User: The target is a bacterial VapC family toxin from a type II toxin-antitoxin system: MYLLDTNIWLWMVEEPQRLSAEIATIVKNADNYPFFLSAISVWEVAKKVSLGKLGLSIPVRDWLDKATQDQFIHILPLSVNVSLESTILPGTFHKDPADQIIVATARHHNLTILTADNLIRTYPHVKTISNQSHSSYIPGP

The starting design is a 72-residue minibinder: MKMEKEFEKLLKELSKIKKEPVRHFLQFLLKFILKFYMLDYKSGKMSEEEADKEFEEDAKELKKQVKRLLKR

Predicted complex (target, then binder):
């Protein structure tokens, strides 16, 4: 099962041509649904719109309602366990809190992240399918 | 384009689905497929013939998924 990073979710809805052929194939297959989404990604979209840094095709409330319908998306909460894990991720991972939470969510629920973020792609302690090329996943304890 | 005409025919067929959540989901997938190939064509990454062919193949797969989902 798959967890979307924020940009993949946004492109899936707004700009599907920005998805790689591999990720587009995954999105086109109804058997892969619903996709998982961290609640932090919902906040990121809402925040960027409020700051004028992201323009959407329709008003943000309507966009979010449409883009999170249950057939498409199961939203995963920022639980106590995920919150804690996001601060103690193994190895070295960059300081962006949203990326830390997304990675911790995927690890906690054993999900593969569909991602356009090079820092998530190269992080060896989470499963990824990149919008570009390589995964460096290292399974195990 | 040929895929635009096929898209409109399929969208009309999907609108007949009574279960609103299933209808909206399948319409989303059809719109995603059209947008994906139309934008690749407009950007020059894909020829018109190639886009029409790829859309037709994905539309065929979508039709199979419609039949499976409607059995429920």
């Amino acid at each position: 099962m798959y967890l979307l990073d924020t940009n993949i979710w946004l492109w899936m809805v707004e700009e599907p041509q920005r998805l790689s052929a591999e990720i587009a194939t995954i999105v086109k297959n109804a058997d892969n649904y619903p996709f998982f989404l961290s609640a932090i990604s919902v906040w990121e979209v809402a925040k960027k719109v409020s700051l004028g840094k992201l323009g959407l095709s329709i008003p943000v409330r309507d966009w979010l309602d449409k883009a999170t319908q249950d057939q498409f998306i199961h939203i995963l909460p920022l639980s106590v366990n995920v919150s804690l894990e996001s601060t103690i991720l193994p190895g070295t991972f960059h300081k962006d809190p949203a990326d830390q939470i997304i990675v911790a969510t995927a690890r906690h629920h054993n999900l593969t992240i569909l991602t356009a973020d090079n820092l998530i792609r190269t992080y060896p302690h989470v499963k990824t399918i990149s919008n570009q090329s390589h995964s460096s996943y290292i399974p195990g304890p | 384009m040929k895929m635009e005409k096929e898209f409109e025919k399929l969208l009309k067929e999907l609108s007949k689905i009574k279960k609103e959540p299933v209808r909206h989901f399948l319409q989303f997938l059809l719109k995603f497929i059209l947008k994906f190939y139309m934008l690749d064509y407009k950007s020059g990454k894909m020829s018109e013939e190639e886009a029409d062919k790829e859309f037709e193949e994905d539309a065929k797969e979508l039709k199979k998924q419609v039949k499976r989902l409607l059995k429920r």

What is the site like?

Reply: The target offers nonpolar side chains, including M12, V13, P16, V27, A30 and F72, mixed with polar and charged ones such as Q17, K28, K66, Q69 and Q71. All structures and binding outcomes here are predictions from modeled complexes, not measurements.

User: Call the best design so far the template, beginning with this one. What does the swap Y37F do in the binder's second helix?

Reply: The starting design has no reliable placement on the target, so the contacts of Y37, like those of its other residues, are unknown. The swap is expected to hurt. It removes only a hydroxyl, but the variant cannot be placed either, leaving the cause unclear.

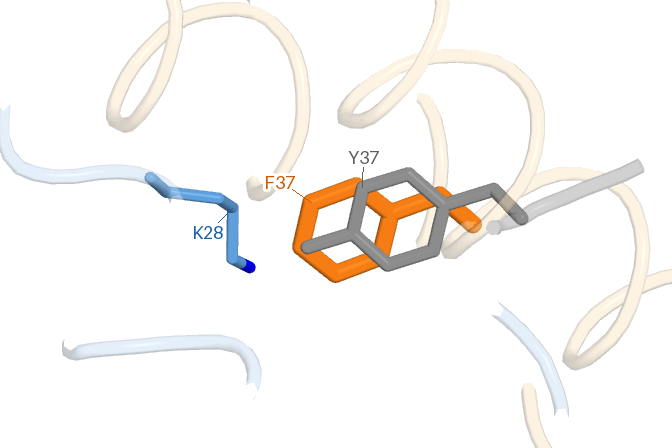
Y37F near target K28, with the old side chain gray, the new one orange and target residues blue. Here and below, any dashes link polar atoms that lie close in one sampled model; a bond that most other predictions lack is treated as absent in the text.

User: What about P21N, early in that helix?

Reply: Predicted affinity stays about level, and the template is kept. Asparagine frees the backbone from proline's ring, but the binder's placement remains uncertain.

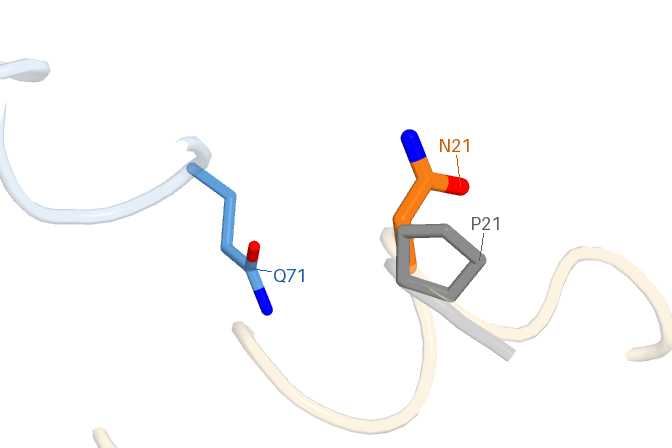
P21N, shown with target Q71.

User: And L29K+D40R, in the same helix?

Reply: The pair is disfavored by the calculation. Both swaps make the binder more positive, and one removes a hydrophobic side chain, but with no dependable model of the complex, neither can be singled out.

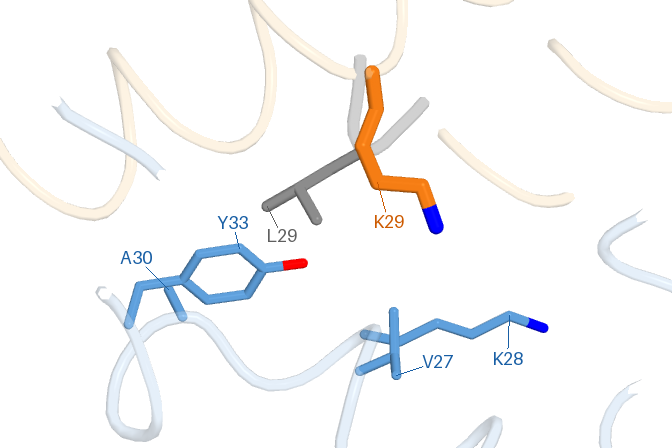
L29K, shown with target V27, K28, A30 and Y33.

User: How does F28W+I33Q fare?

Reply: This variant is predicted to bind more weakly. It enlarges an aromatic ring and turns a nonpolar position polar. Either might be costly, though there are no trustworthy contacts to judge by.

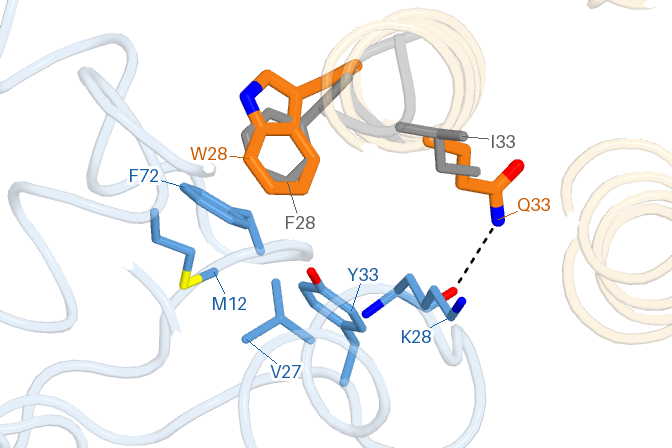
F28W+I33Q, shown with target M12, V27, K28, Y33 and F72.

User: Back at position 21, what does P21H do?

Reply: The calculation is largely indifferent, and the placement stays unresolved. With histidine and asparagine both matching proline, this position does not seem to limit the starting design.

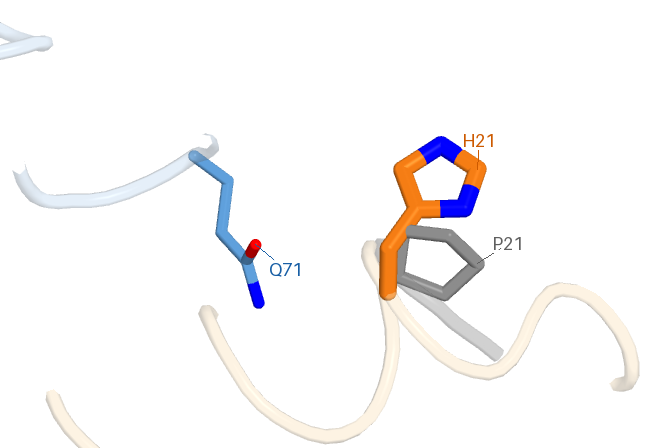
P21H, shown with target Q71.

User: What happens with K35A?

Reply: Predicted affinity falls. Alanine gives up lysine's reach and charge, although the model is too uncertain to show a lost partner.

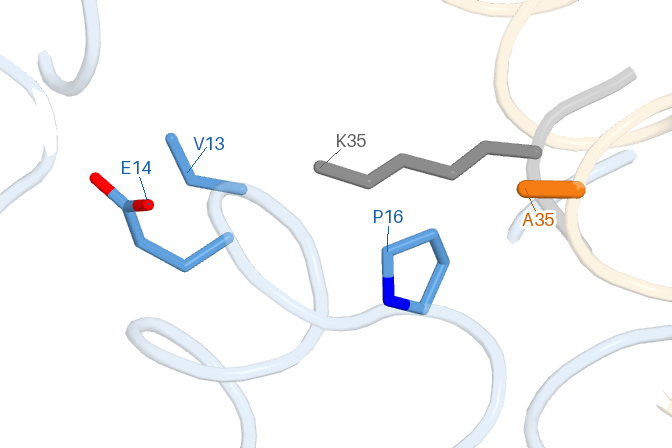
K35A, shown with target V13, E14 and P16.

User: And F25Y+F36E?

Reply: Together they are predicted to destabilize the complex. Both put polar groups where phenylalanine was, which might spoil a hydrophobic face, but no settled binding geometry backs that inference.

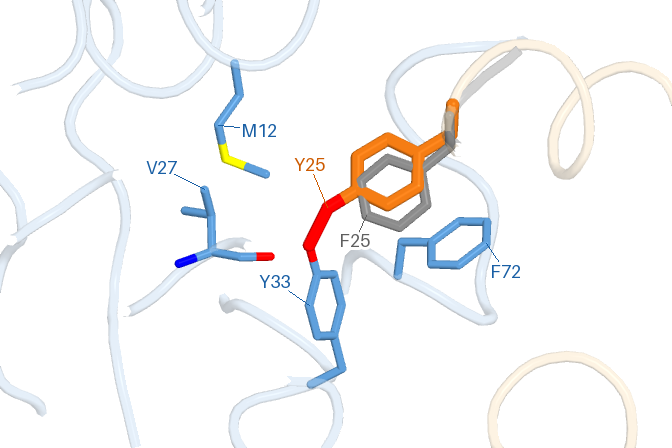
F25Y, with the old binder laid onto the new pose beside target M12, V27, Y33 and F72.

User: What does K35R give?

Reply: Predicted binding is essentially unchanged, so the starting design remains the template. Contacts are still unreadable, but the contrast with alanine suggests that length or positive charge matters here.

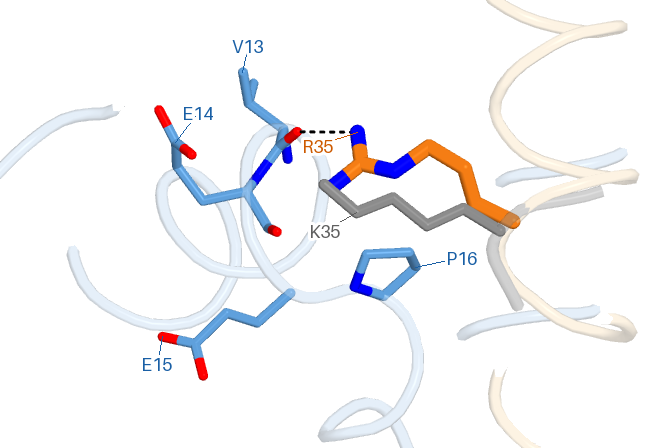
K35R, shown with target V13, E14, E15 and P16.

User: The next step is L39Y, late in the second helix. What happens?

Reply: L39 has no contacts that can be assigned. The swap is expected to help, and this variant becomes the template. The binder now takes a definite position, with Y39 lying against target Q17. A broad ring with a polar tip plausibly suits glutamine's flat amide better than leucine does.

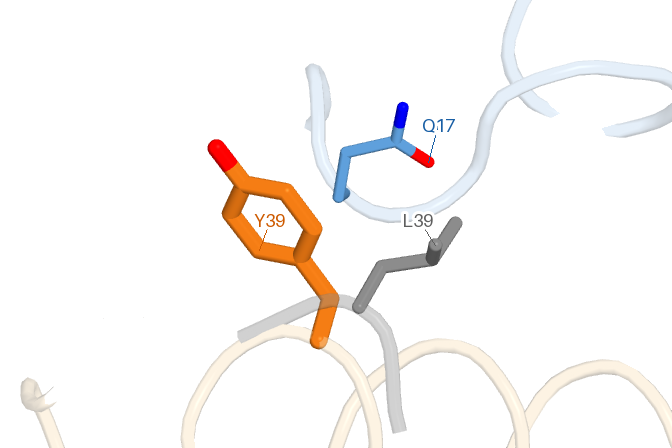
L39Y, shown with target Q17.

User: On that template, what does H24S do?

Reply: Binder H24, early in the second helix, only grazes target Q69. With serine, predicted affinity falls, so histidine stays. S24 brushes target Q69 and F72, and such faint contacts explain little. Serine may be too short to engage this patch, or less comfortable in a helix.

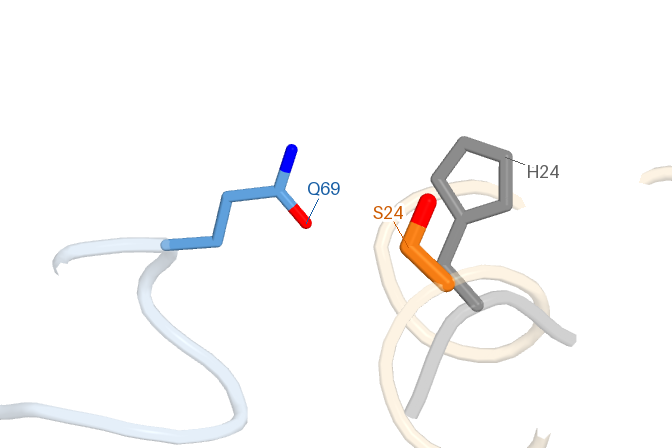
H24S, shown with target Q69.

User: How about L29I?

Reply: Binder L29 sits mid-helix against target K28, A30 and Y33. The isoleucine version is predicted to bind more tightly and is carried forward. I29 keeps the same neighbors, while binder H24 gains a hydrogen bond to target Q69. Branching closer to the backbone may adjust how the helix sits. A nonpolar preference here would also fit the earlier L29K+D40R result, though that step does not isolate it.

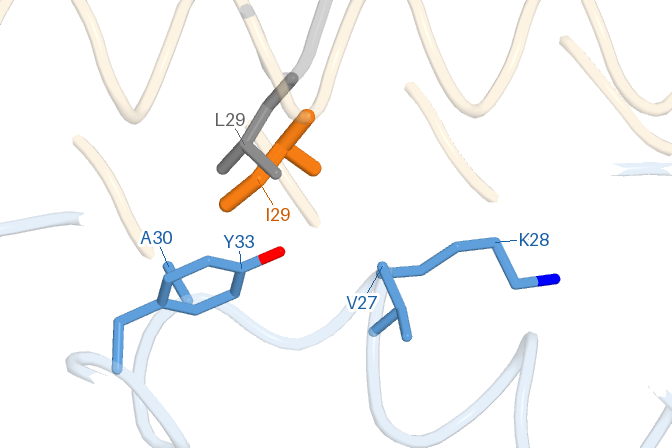
L29I, shown with target V27, K28, A30 and Y33.

User: What about F36L?

Reply: Binder F36, two turns farther along, rests on target A24. Leucine is favored by the calculation and joins the template. L36 leans on target P16 instead. A smaller side chain that is still hydrophobic probably fits more easily beside the proline ring.

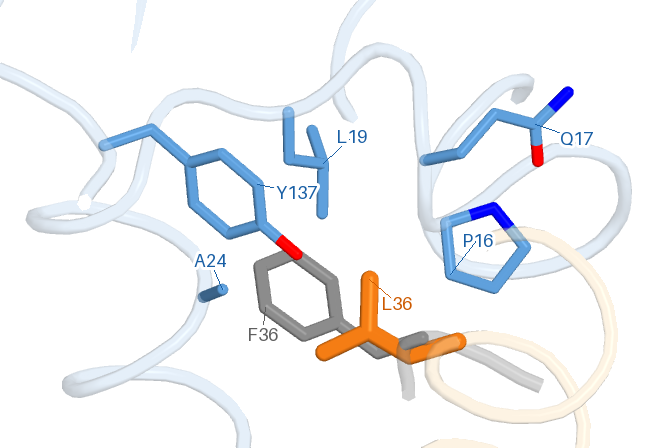
F36L, shown with target P16, Q17, L19, A24 and Y137.

User: And I33W+D58N, spanning the second and third helices?

Reply: Binder I33 and D58 both press against target K28, and D58 forms a salt bridge with it. Predicted affinity falls sharply, and the pair is dropped. The binder can no longer be placed reliably. Tryptophan may crowd the lysine, and asparagine lacks the charge to pair with it, but their shares of the loss cannot be separated.

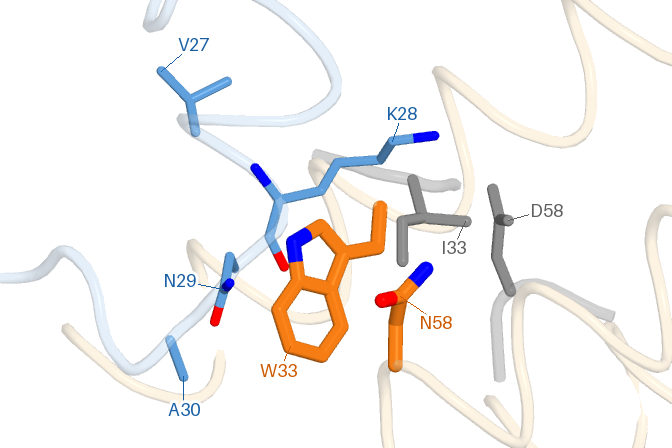
I33W+D58N, shown with target V27, K28, N29 and A30.

User: Returning to position 35, what does K35Y do?

Reply: In this template, K35 hydrogen-bonds to the backbone of target V13 and lies against target P16. Tyrosine is expected to hurt, so lysine stays. Y35 touches target P16 and Q17 and hydrogen-bonds to the latter, but the backbone bond is gone. Elsewhere, binder Q65 meets target D31, while binder F25 and I29 lose target F72 and A30, respectively. Taken with alanine and arginine, this suggests that a long, flexible, positive donor best suits the backbone oxygen.

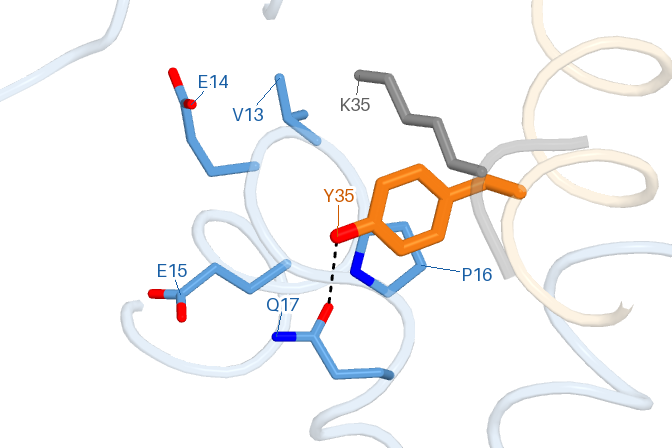
K35Y, shown with target V13, E14, E15, P16 and Q17.

User: How does L36M compare?

Reply: Binder L36 contacts target P16. Methionine leaves predicted affinity about where it is, and the template keeps leucine. M36 reaches target K28 instead, apparently trading one packing contact for a comparable one. The position seems to accept either nonaromatic, hydrophobic side chain.

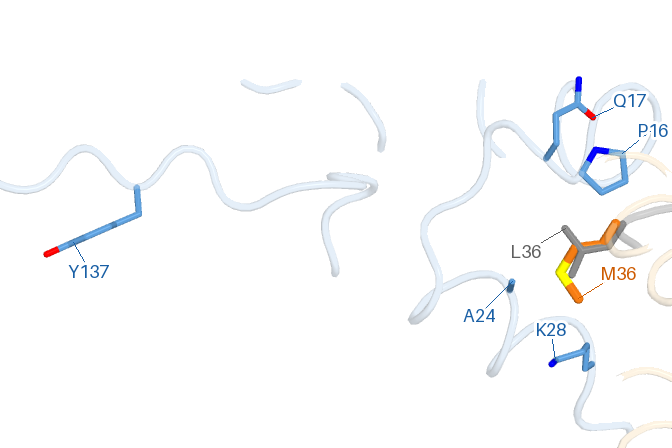
L36M, shown with target P16, Q17, A24, K28 and Y137.

User: What about Q65W, in the third helix?

Reply: Binder Q65 hydrogen-bonds to the target backbone at K28 and A30. The swap is predicted to destabilize the complex greatly and is not kept. W65 rests on target A30 without those bonds, and binder I33 loses contact with target K28. Glutamine's slim amide can both donate and accept hydrogen bonds, a match to exposed backbone that a bulky indole probably cannot reproduce.

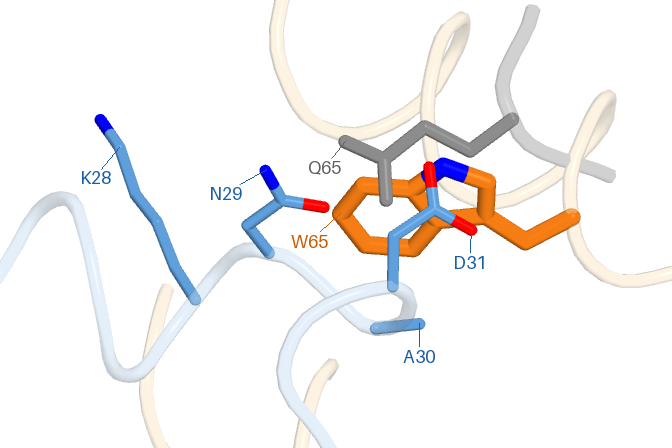
Q65W, shown with target K28, N29, A30 and D31.

User: And K45Y, in a binder loop?

Reply: K45 has no lasting contact with the target. The variant is predicted to bind far more weakly, so the template stands. Y45 merely skims target Y137, which does not account for so large a loss. An effect on the loop's shape or the binder's charge is possible, but speculative.

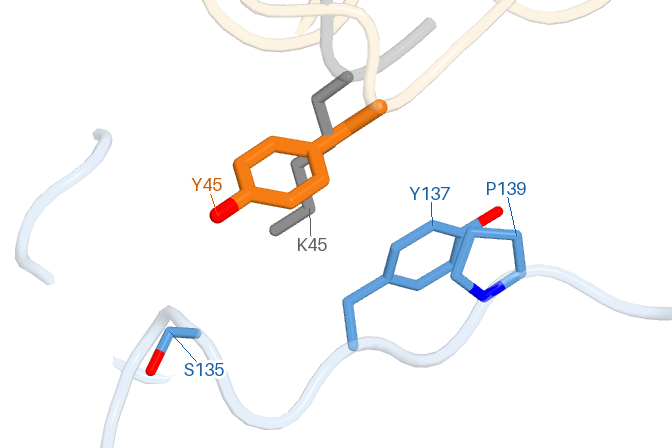
K45Y, shown with target S135, Y137 and P139.

User: What does L26G+K31E do in the second helix?

Reply: Binder L26 makes only glancing contact with target A30, and K31 has no consistent partner. Predicted affinity rises, and both swaps enter the template. G26 makes no regular contact, while E31 forms a salt bridge with target K66. Binder H24 gains a hydrogen bond to target Q71, binder I29 trades target A30 for V27, and binder F25 leaves target Q71 and F72. Placing an acid opposite a lysine is an appealing explanation, but removing leucine's bulk may also let the helix resettle, so neither swap gets sole credit.

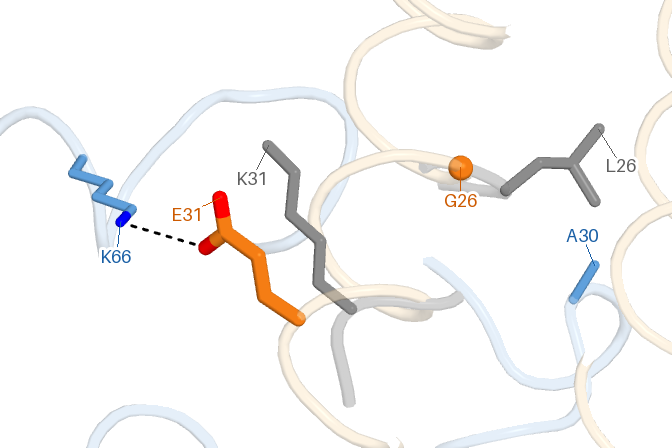
L26G+K31E, shown with target A30 and K66.

User: Which design comes out best overall?

Reply: The one carrying L26G+L29I+K31E+F36L+L39Y. It is predicted to bind far more tightly than the start, and its interface is modeled with confidence.

Its sequence is: MKMEKEFEKLLKELSKIKKEPVRHFGQFILEFILKLYMYDYKSGKMSEEEADKEFEEDAKELKKQVKRLLKR

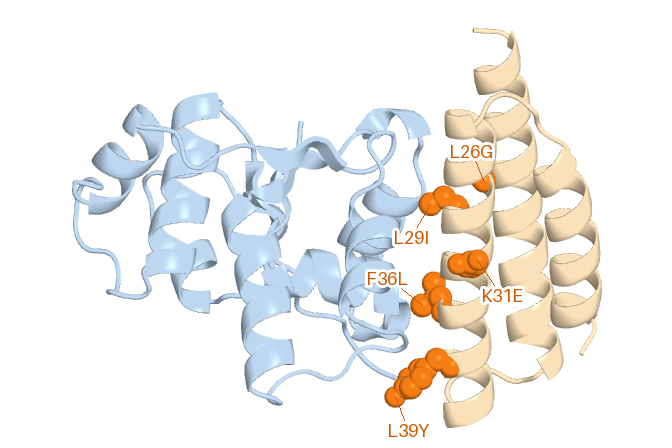
The whole final complex, with the target pale blue, the binder pale orange and side chains that differ from the start as orange spheres.

User: So what does this target want from a binder?

Reply: The predictions favor a helix with a hydrophobic face. Binder F25 covers target A30 and Y33, binder F28 meets target M12, V13 and F72, and binder F32 nestles among target M12, P16, L19, A24, V27 and K28. Those roles come from the modeled structure, since none of these phenylalanines is swapped alone. Single swaps favor isoleucine at 29, leucine or methionine at 36, and tyrosine at 39 against target Q17.

Around that face, they favor matched polar groups. Binder H24 bonds to target Q69 and Q71, and an acid at 31 pairs with target K66. A long, positive side chain at 35 reaches the backbone of target V13. From the third helix, D58 pairs with target K28, which binder I33 also touches, and Q65 bonds to the target backbone at K28 and A30.

The calculation disfavors shrinking binder position 24 to serine or 35 to alanine, and placing tyrosine at 35 or 45 or tryptophan at 65. It also disfavors the paired swaps that make the hydrophobic face more polar, or that add bulk and remove charge around target K28.